The starting design is a 79-residue minibinder that lays its third strand alongside a strand of the target, a glutaredoxin domain-containing protein from a Candidatus Lokiarchaeota archaeon. All structures and binding changes here come from computational prediction, with nothing measured in the lab.

Target sequence: MSSFKIVTKKNCYFCDILANWLDQKGVEYKRLNYQDPDDFDDPLMENETFNNIFCDMSACVESLPIVVKNEEEFFYGELWDLRNNKINEERAMEVFEL

Starting design: PPRVNRLLAEIARRLRRAAGEGAEVEAEFLEFPDHFLVKIIVRDKSGYVIKSALKLKRVTEESIERIRRMGERVLRAVQ

Backbone model:
Amino acid sequence: MSSFKIVTKKNCYFCDILANWLDQKGVEYKRLNYQDPDDFDDPLMENETFNNIFCDMSACVESLPIVVKNEEEFFYGELWDLRNNKINEERAMEVFEL
Amino acid sequence: PPRVNRLLAEIARRLRRAAGEGAEVEAEFLEFPDHFLVKIIVRDKSGYVIKSALKLKRVTEESIERIRRMGERVLRAVQ
């Protein structure tokens, strides 16, 4: 059974869209806010590899939400239809194994 | 590893063709002390960004296939 995490921030429209969609589909996931100290103890938040993907050497890039599948696959942008401000349902169904 | 680098180069060429002129594409294999990372980034001329990454403990035939599938998924998202 695959595990899912989503990395989010405060005031993140697409983060909220994704979370609501996952809730509606009944997908189990862990939501991590990279700005919330209560979430800093998750191993992902201390993982240097994750930080290198999404926080480069000089600054954290605002590439959120990030989907983490099985602690090994990391996705940003693949699930969004930014032109219509919505989830690309076909790709999201594929990623979340629905 | 030469086979992974050839695969990533092919993926990058296909992504550049699909994303069009002015797009930026990076497809990289990175080595760390206890794992490897494959990273693909596409930024089209409109500023739309896709980032995808795959963490690997070892580079095996399964790893090659996972990288290939990753490339196909990103390609679909660009198109």

The binder's Lys51, Ala53 and Lys55 form backbone hydrogen bonds with the target's Tyr76, Phe74 and Glu72, respectively. On one side of this pairing, the binder's second strand meets a target helix at Thr49. On the other, its second helix reaches the target's Glu72, Glu78 and Glu94 with Arg66, Arg73 and Arg76.

Step 1 is R76H, in the binder's second helix, and predicted affinity falls below that of the starting design. Arg76 forms a salt bridge with the target's Glu94, whereas histidine only grazes the target's Arg91. Histidine is shorter and mostly uncharged, so it probably cannot stand in for that ion pair. The binder's Tyr48 also loses its hydrogen bond to the backbone of the target's Gly77. Arg76 stays.

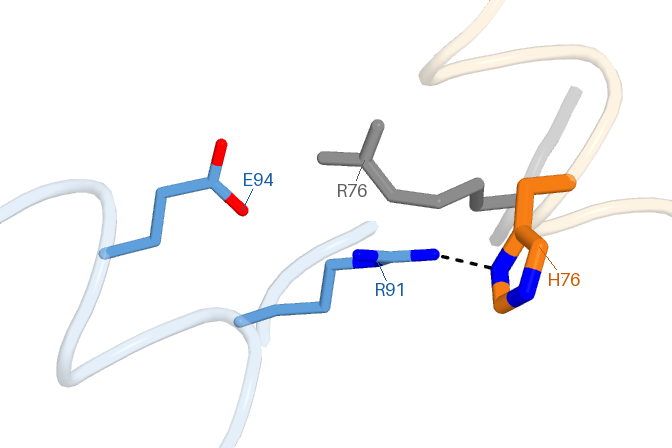
R76H near the target's Arg91 and Glu94, with the old side chain gray, the new one orange and target residues blue. Each close-up shows one of several predicted models, with close polar atoms joined by dashes; the description keeps to bonds found in a majority of the models.

Step 2 combines L37K, A53Y, R73L and V74T. The predicted verdict is a badly impaired binder, with no reliable placement on the target. Before the change, Leu37 rests against the target's Thr49, Ala53 against its Ile53 and Phe74, and Arg73 pairs with its Glu78, which Val74 brushes. A tyrosine might crowd the paired strands and a lysine might resent burial, but neither is tested alone.

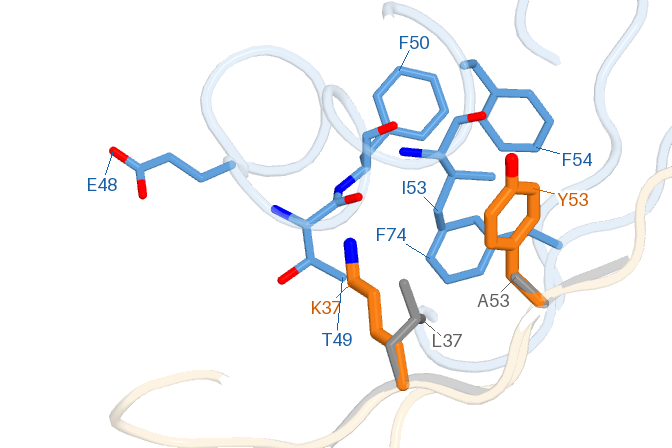
A53Y and L37K overlaid on the earlier pose, near the target's Thr49, Ile53 and Phe74.

Step 3 is R73H, and this variant is predicted to associate more readily than the starting design. The helix arginine gives up its contact with the target's Phe75 and its salt bridge to Glu78, and histidine settles against the target's Arg91. A largely neutral ring may be a more comfortable neighbor for that positive charge. Elsewhere, the binder's Lys51 gains a salt bridge to the target's Asp56, while Tyr48 and Ala53 lose their contacts with the target's Gly77 and Ile53. This becomes the best design so far.

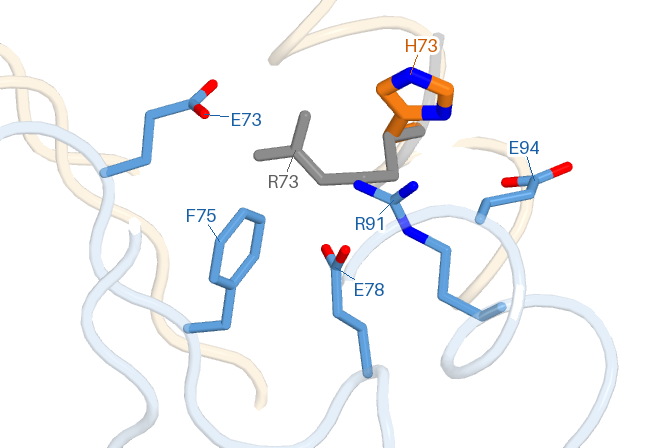
R73H among the target's Phe75, Glu78 and Arg91.

Step 4 makes R43S, Y48K, K55M and R66A, and expected affinity drops far below that of the best design so far. No trustworthy complex emerges. The substitutions remove the salt bridges from Arg43 to the target's Asp56 and from Arg66 to its Glu72, and alter the residues touching its Leu82 and Glu72. Losing those charge pairs is a plausible cause, though the blame cannot be divided.

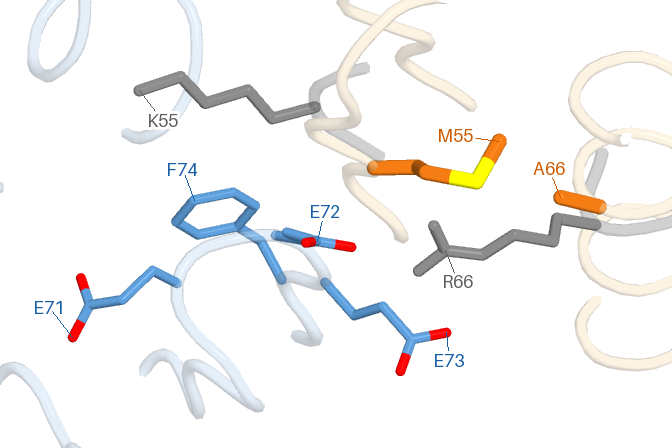
K55M and R66A overlaid on the earlier pose, beside the target's Glu72 and Glu73.

Step 5 is R43K, on the second strand, and the computed verdict is an equivalent binder. Lysine keeps the salt bridge to the target's Asp56 and also lies against it, while the binder's Arg66 picks up the target's Glu73. Either positive side chain seems to serve here, and Arg43 is kept.

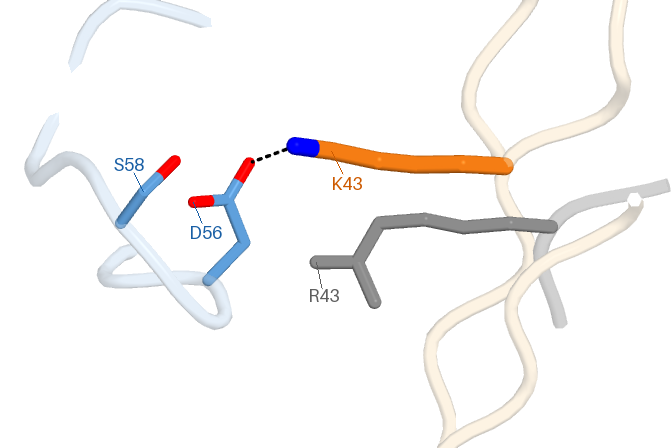
R43K beside the target's Asp56 and Ser58.

Step 6, A77V, gives a variant predicted to associate about as readily as the best design so far. Both alanine and valine lean on the target's Glu78 from the second helix. There appears to be room for the extra methyl groups but no reward for them, so Ala77 remains.

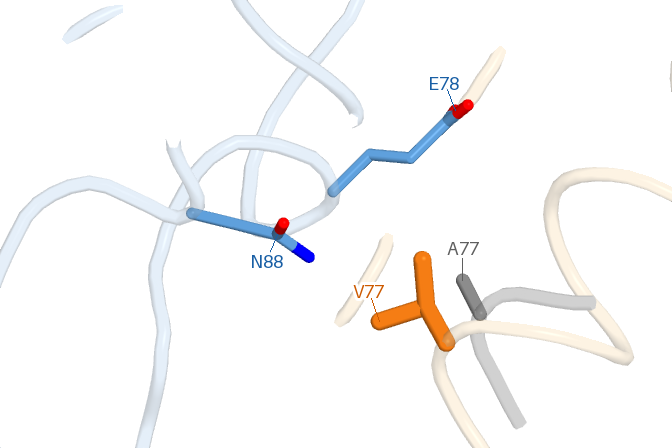
A77V near the target's Glu78 and Asn88.

Step 7 brings E26I, Y48D and K55H, and modelled affinity stands far below that of the best design so far. Glu26 had only skimmed the target's Met57, Tyr48 had covered its Leu82, and Lys55 had paired with its Glu72. The variant cannot be placed with confidence. Aspartate is a poor partner for leucine and adds negative charge near an acidic surface, which may contribute.

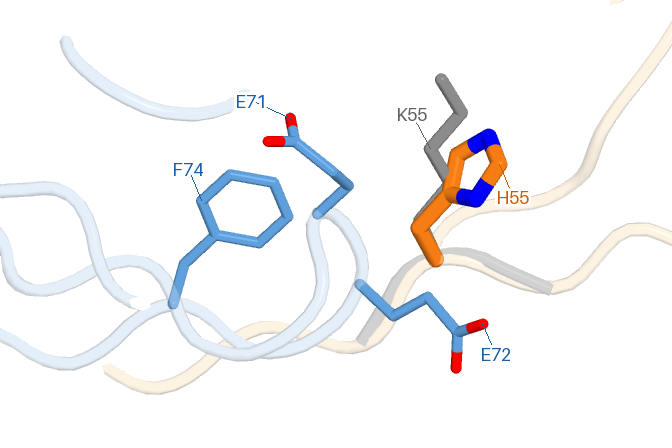
K55H overlaid on the earlier pose, by the target's Glu71, Glu72 and Phe74.

Step 8 tries E26I with L54M and V74A. The predicted verdict is a much weaker binder. Ile26 makes fuller contact with the target's Met57, while Met54 and Ala74 remain at the fringe, near the target's Glu72 and Glu73 and its Glu78, respectively. Nonpolar contacts appear with the target's Thr49, Ile53 and Met57, but the binder's Ser52 loses its hydrogen bond to Glu78, and Arg66 and Arg76 lose their salt bridges. The added packing apparently does not pay for those losses.

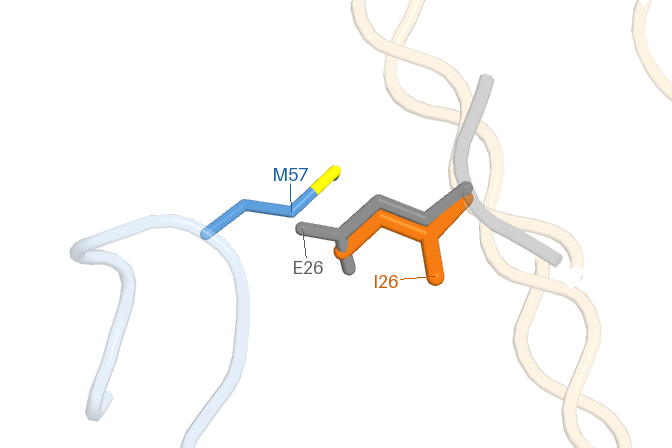
E26I beside the target's Met57.

Step 9 is L54K, on the pairing strand, and the variant is expected to associate less readily than the best design so far. Leucine hardly reaches the target's Glu72 and Glu73, and lysine makes a salt bridge with Glu73. That looks attractive, and some packing is gained at the target's Thr49 and Ile53, but the Arg66 and Arg76 salt bridges disappear again. A new ion pair has to be judged together with whatever is lost around it.

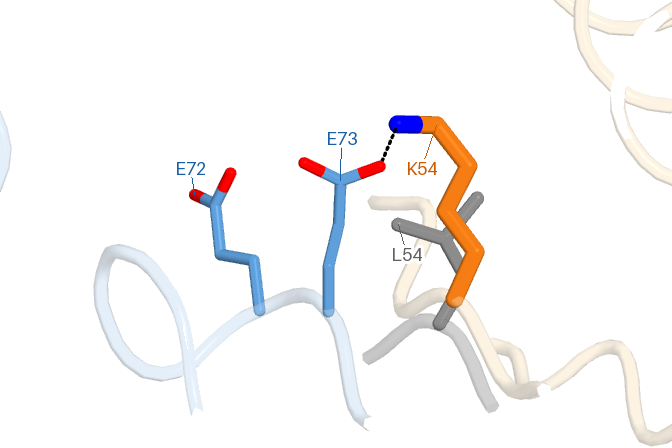
L54K next to the target's Glu72 and Glu73.

Step 10 combines A53G, K55A and V74I, and predicted affinity rises above that of the best design so far. Gly53 and Ala55 keep their backbone hydrogen bonds to the target's Phe74 and Glu72, although glycine gives up packing against Phe74. Ile74, like valine, just brushes the target's Glu78. The binder's Leu37 now meets the target's Thr49, and Lys39 reaches its Asn52 and Ile53, while Lys51 loses Asp56. Smaller side chains may let the sheet sit closer to the target helix, but no substitution is isolated. All three are carried forward.

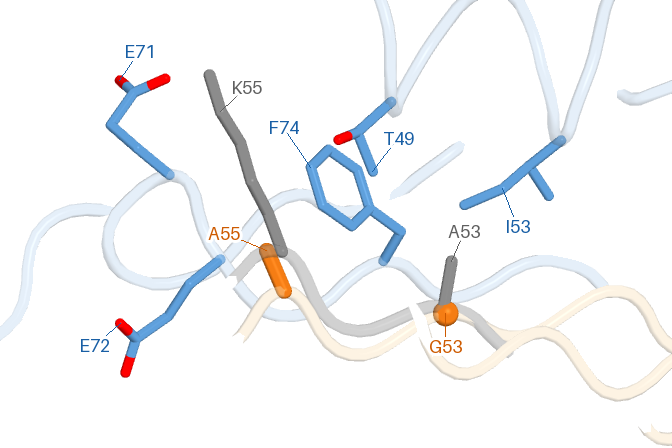
A53G and K55A near the target's Thr49, Ile53, Glu72 and Phe74.

Step 11 makes H35K, G53S, A55F and H73Y. The computed verdict is a severely impaired binder, with no dependable binding geometry. His35 had hydrogen-bonded to the target's Thr49 and His73 had rested on its Arg91. Serine and especially phenylalanine add bulk where the strands pair, so crowding is one possible explanation among several.

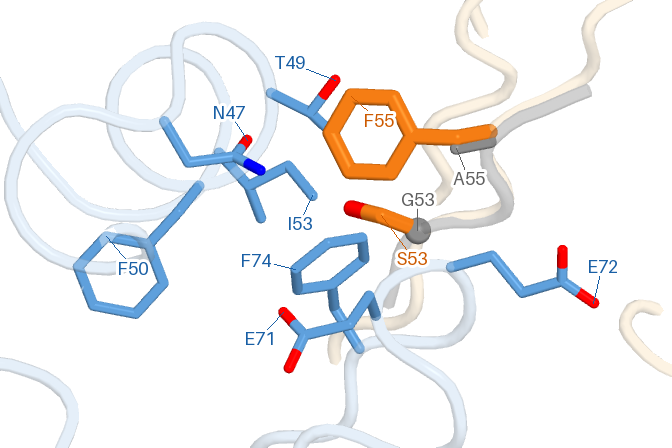
A55F and G53S overlaid on the earlier pose, near the target's Thr49, Ile53, Glu72 and Phe74.

Step 12 is R17E, Y48N and I50M, and the variant is predicted to associate less readily than the best design so far. Position 17, in the first helix, has no lasting contact with the target in either form. Asn48 still touches the target's Leu82, and Met50 still touches its Gly77 and Glu78. The contacts do not explain the decline.

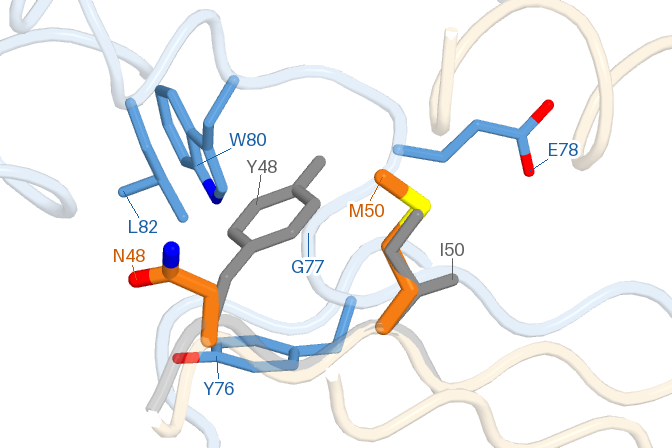
I50M and Y48N by the target's Gly77, Glu78 and Leu82.

Step 13 introduces L30E, F32D, P33A and R66Q, and expected affinity lands far below that of the best design so far, without a credible docked structure. Phe32 had lain across the target's Glu48 and Asn52, with Leu30 and Pro33 at the margins, and Arg66 had paired with its Glu72 and Glu73. Placing acids near Glu48 while removing an aromatic contact and a positive charge could hurt in several ways.

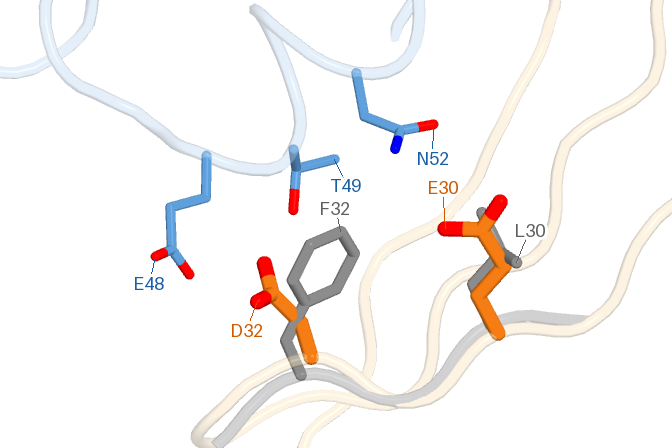
F32D and L30E overlaid on the earlier pose, facing the target's Glu48, Thr49 and Asn52.

Step 14 is L37T, on the second strand, and the predicted verdict is a comparable binder. Leucine spans the target's Thr49, Asn52 and Ile53. Threonine reaches only Thr49 but adds a hydrogen bond to it. The binder's Ala55 also meets that residue, and its Asp34 comes close to the like-charged Glu48 of the target. Gains and losses seem to cancel, and Leu37 stays.

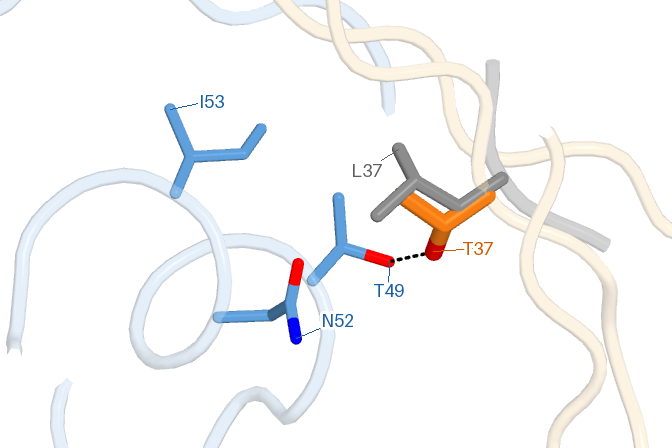
L37T against the target's Thr49, Asn52 and Ile53.

Step 15 takes I50M alone, and the variant is modelled as associating less readily than the best design so far. Isoleucine sits against the target's Gly77 and Glu78, while methionine here keeps only Gly77. That loss may not be the whole cause, since Met50 retains both in step 12. Isoleucine's branched, strand-favoring shape may simply suit the site better than a flexible chain.

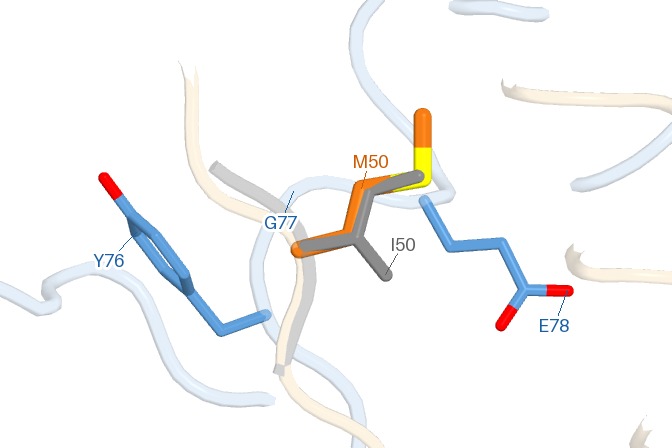
I50M near the target's Tyr76, Gly77 and Glu78.

Step 16 combines L30V, F36Y, Y48N and V49T, and predicted affinity stands above that of the best design so far. Val30 still only grazes the target's Asn52, and Tyr36 makes no persistent contact. The binder's Asn48 and Thr49 keep their predecessors' contacts with the target's Leu82 and Tyr76. The contacts offer no reason for the gain, though Y48N is evidently tolerated in this company. All four are carried forward.

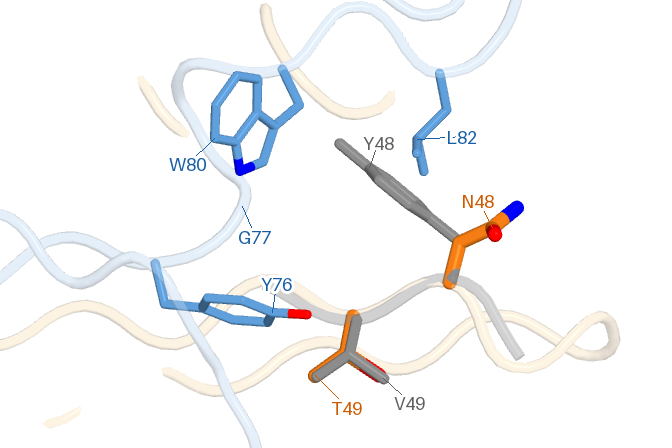
Y48N and V49T beside the target's Tyr76 and Leu82.

Step 17 makes N5Y, T49V, A55K and H73R. The predicted verdict is a greatly impaired binder. Position 5 stays out of contact, and Val49 and Lys55 keep the contacts with the target's Tyr76 and Glu72. Arg73 recovers the target's Phe75 and the Glu78 salt bridge, but sits close to the target's Arg91. Repulsion there would fit step 3, although the other substitutions may share the blame.

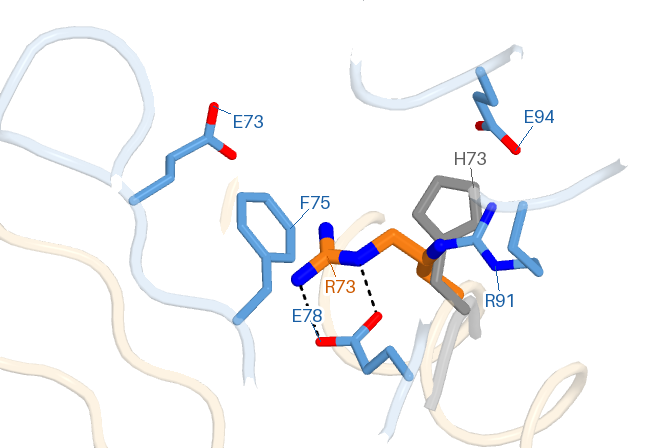
H73R among the target's Phe75, Glu78 and Arg91.

The best design overall comes from step 16. It carries L30V, F36Y, Y48N, V49T, A53G, K55A, R73H and V74I, has a confidently modelled interface, and is predicted to bind far better than the start.

Final design: PPRVNRLLAEIARRLRRAAGEGAEVEAEFVEFPDHYLVKIIVRDKSGNTIKSGLALKRVTEESIERIRRMGEHILRAVQ

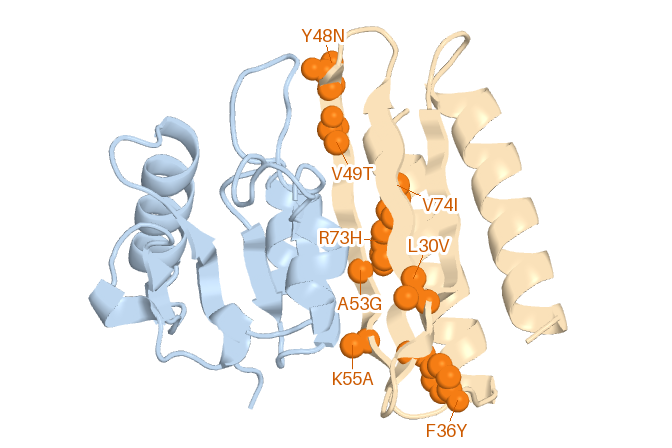
The final complex, with the target pale blue, the binder pale orange and side chains that differ from the start as orange spheres.

For this target, the predictions favor a strand whose backbone pairs with the target's Glu72, Phe74 and Tyr76 through binder positions 55, 53 and 51. Small residues at 53 and 55 accompany an improvement, though only as part of a group. Along that strand, the favored design has Ile50 against the target's Gly77 and Glu78, and Lys51 and Ser52 hydrogen-bonding to its Ser63 and Glu78. Facing the target helix from Glu48 to Ile53, it uses aromatic Phe32, hydrogen-bonding His35 and Lys39, and Leu37, where threonine also serves.

The predictions also favor positive charge in particular places: arginines at binder positions 66 and 76 for the target's Glu72 and Glu94, and arginine or lysine at 43, near its Asp56. Beside the target's Arg91, histidine is preferred to arginine at binder position 73. They argue against His76, Lys54 and Met50, each tested alone, and more tentatively against aromatics at 53 or 55 and acids at 30, 32 or 48.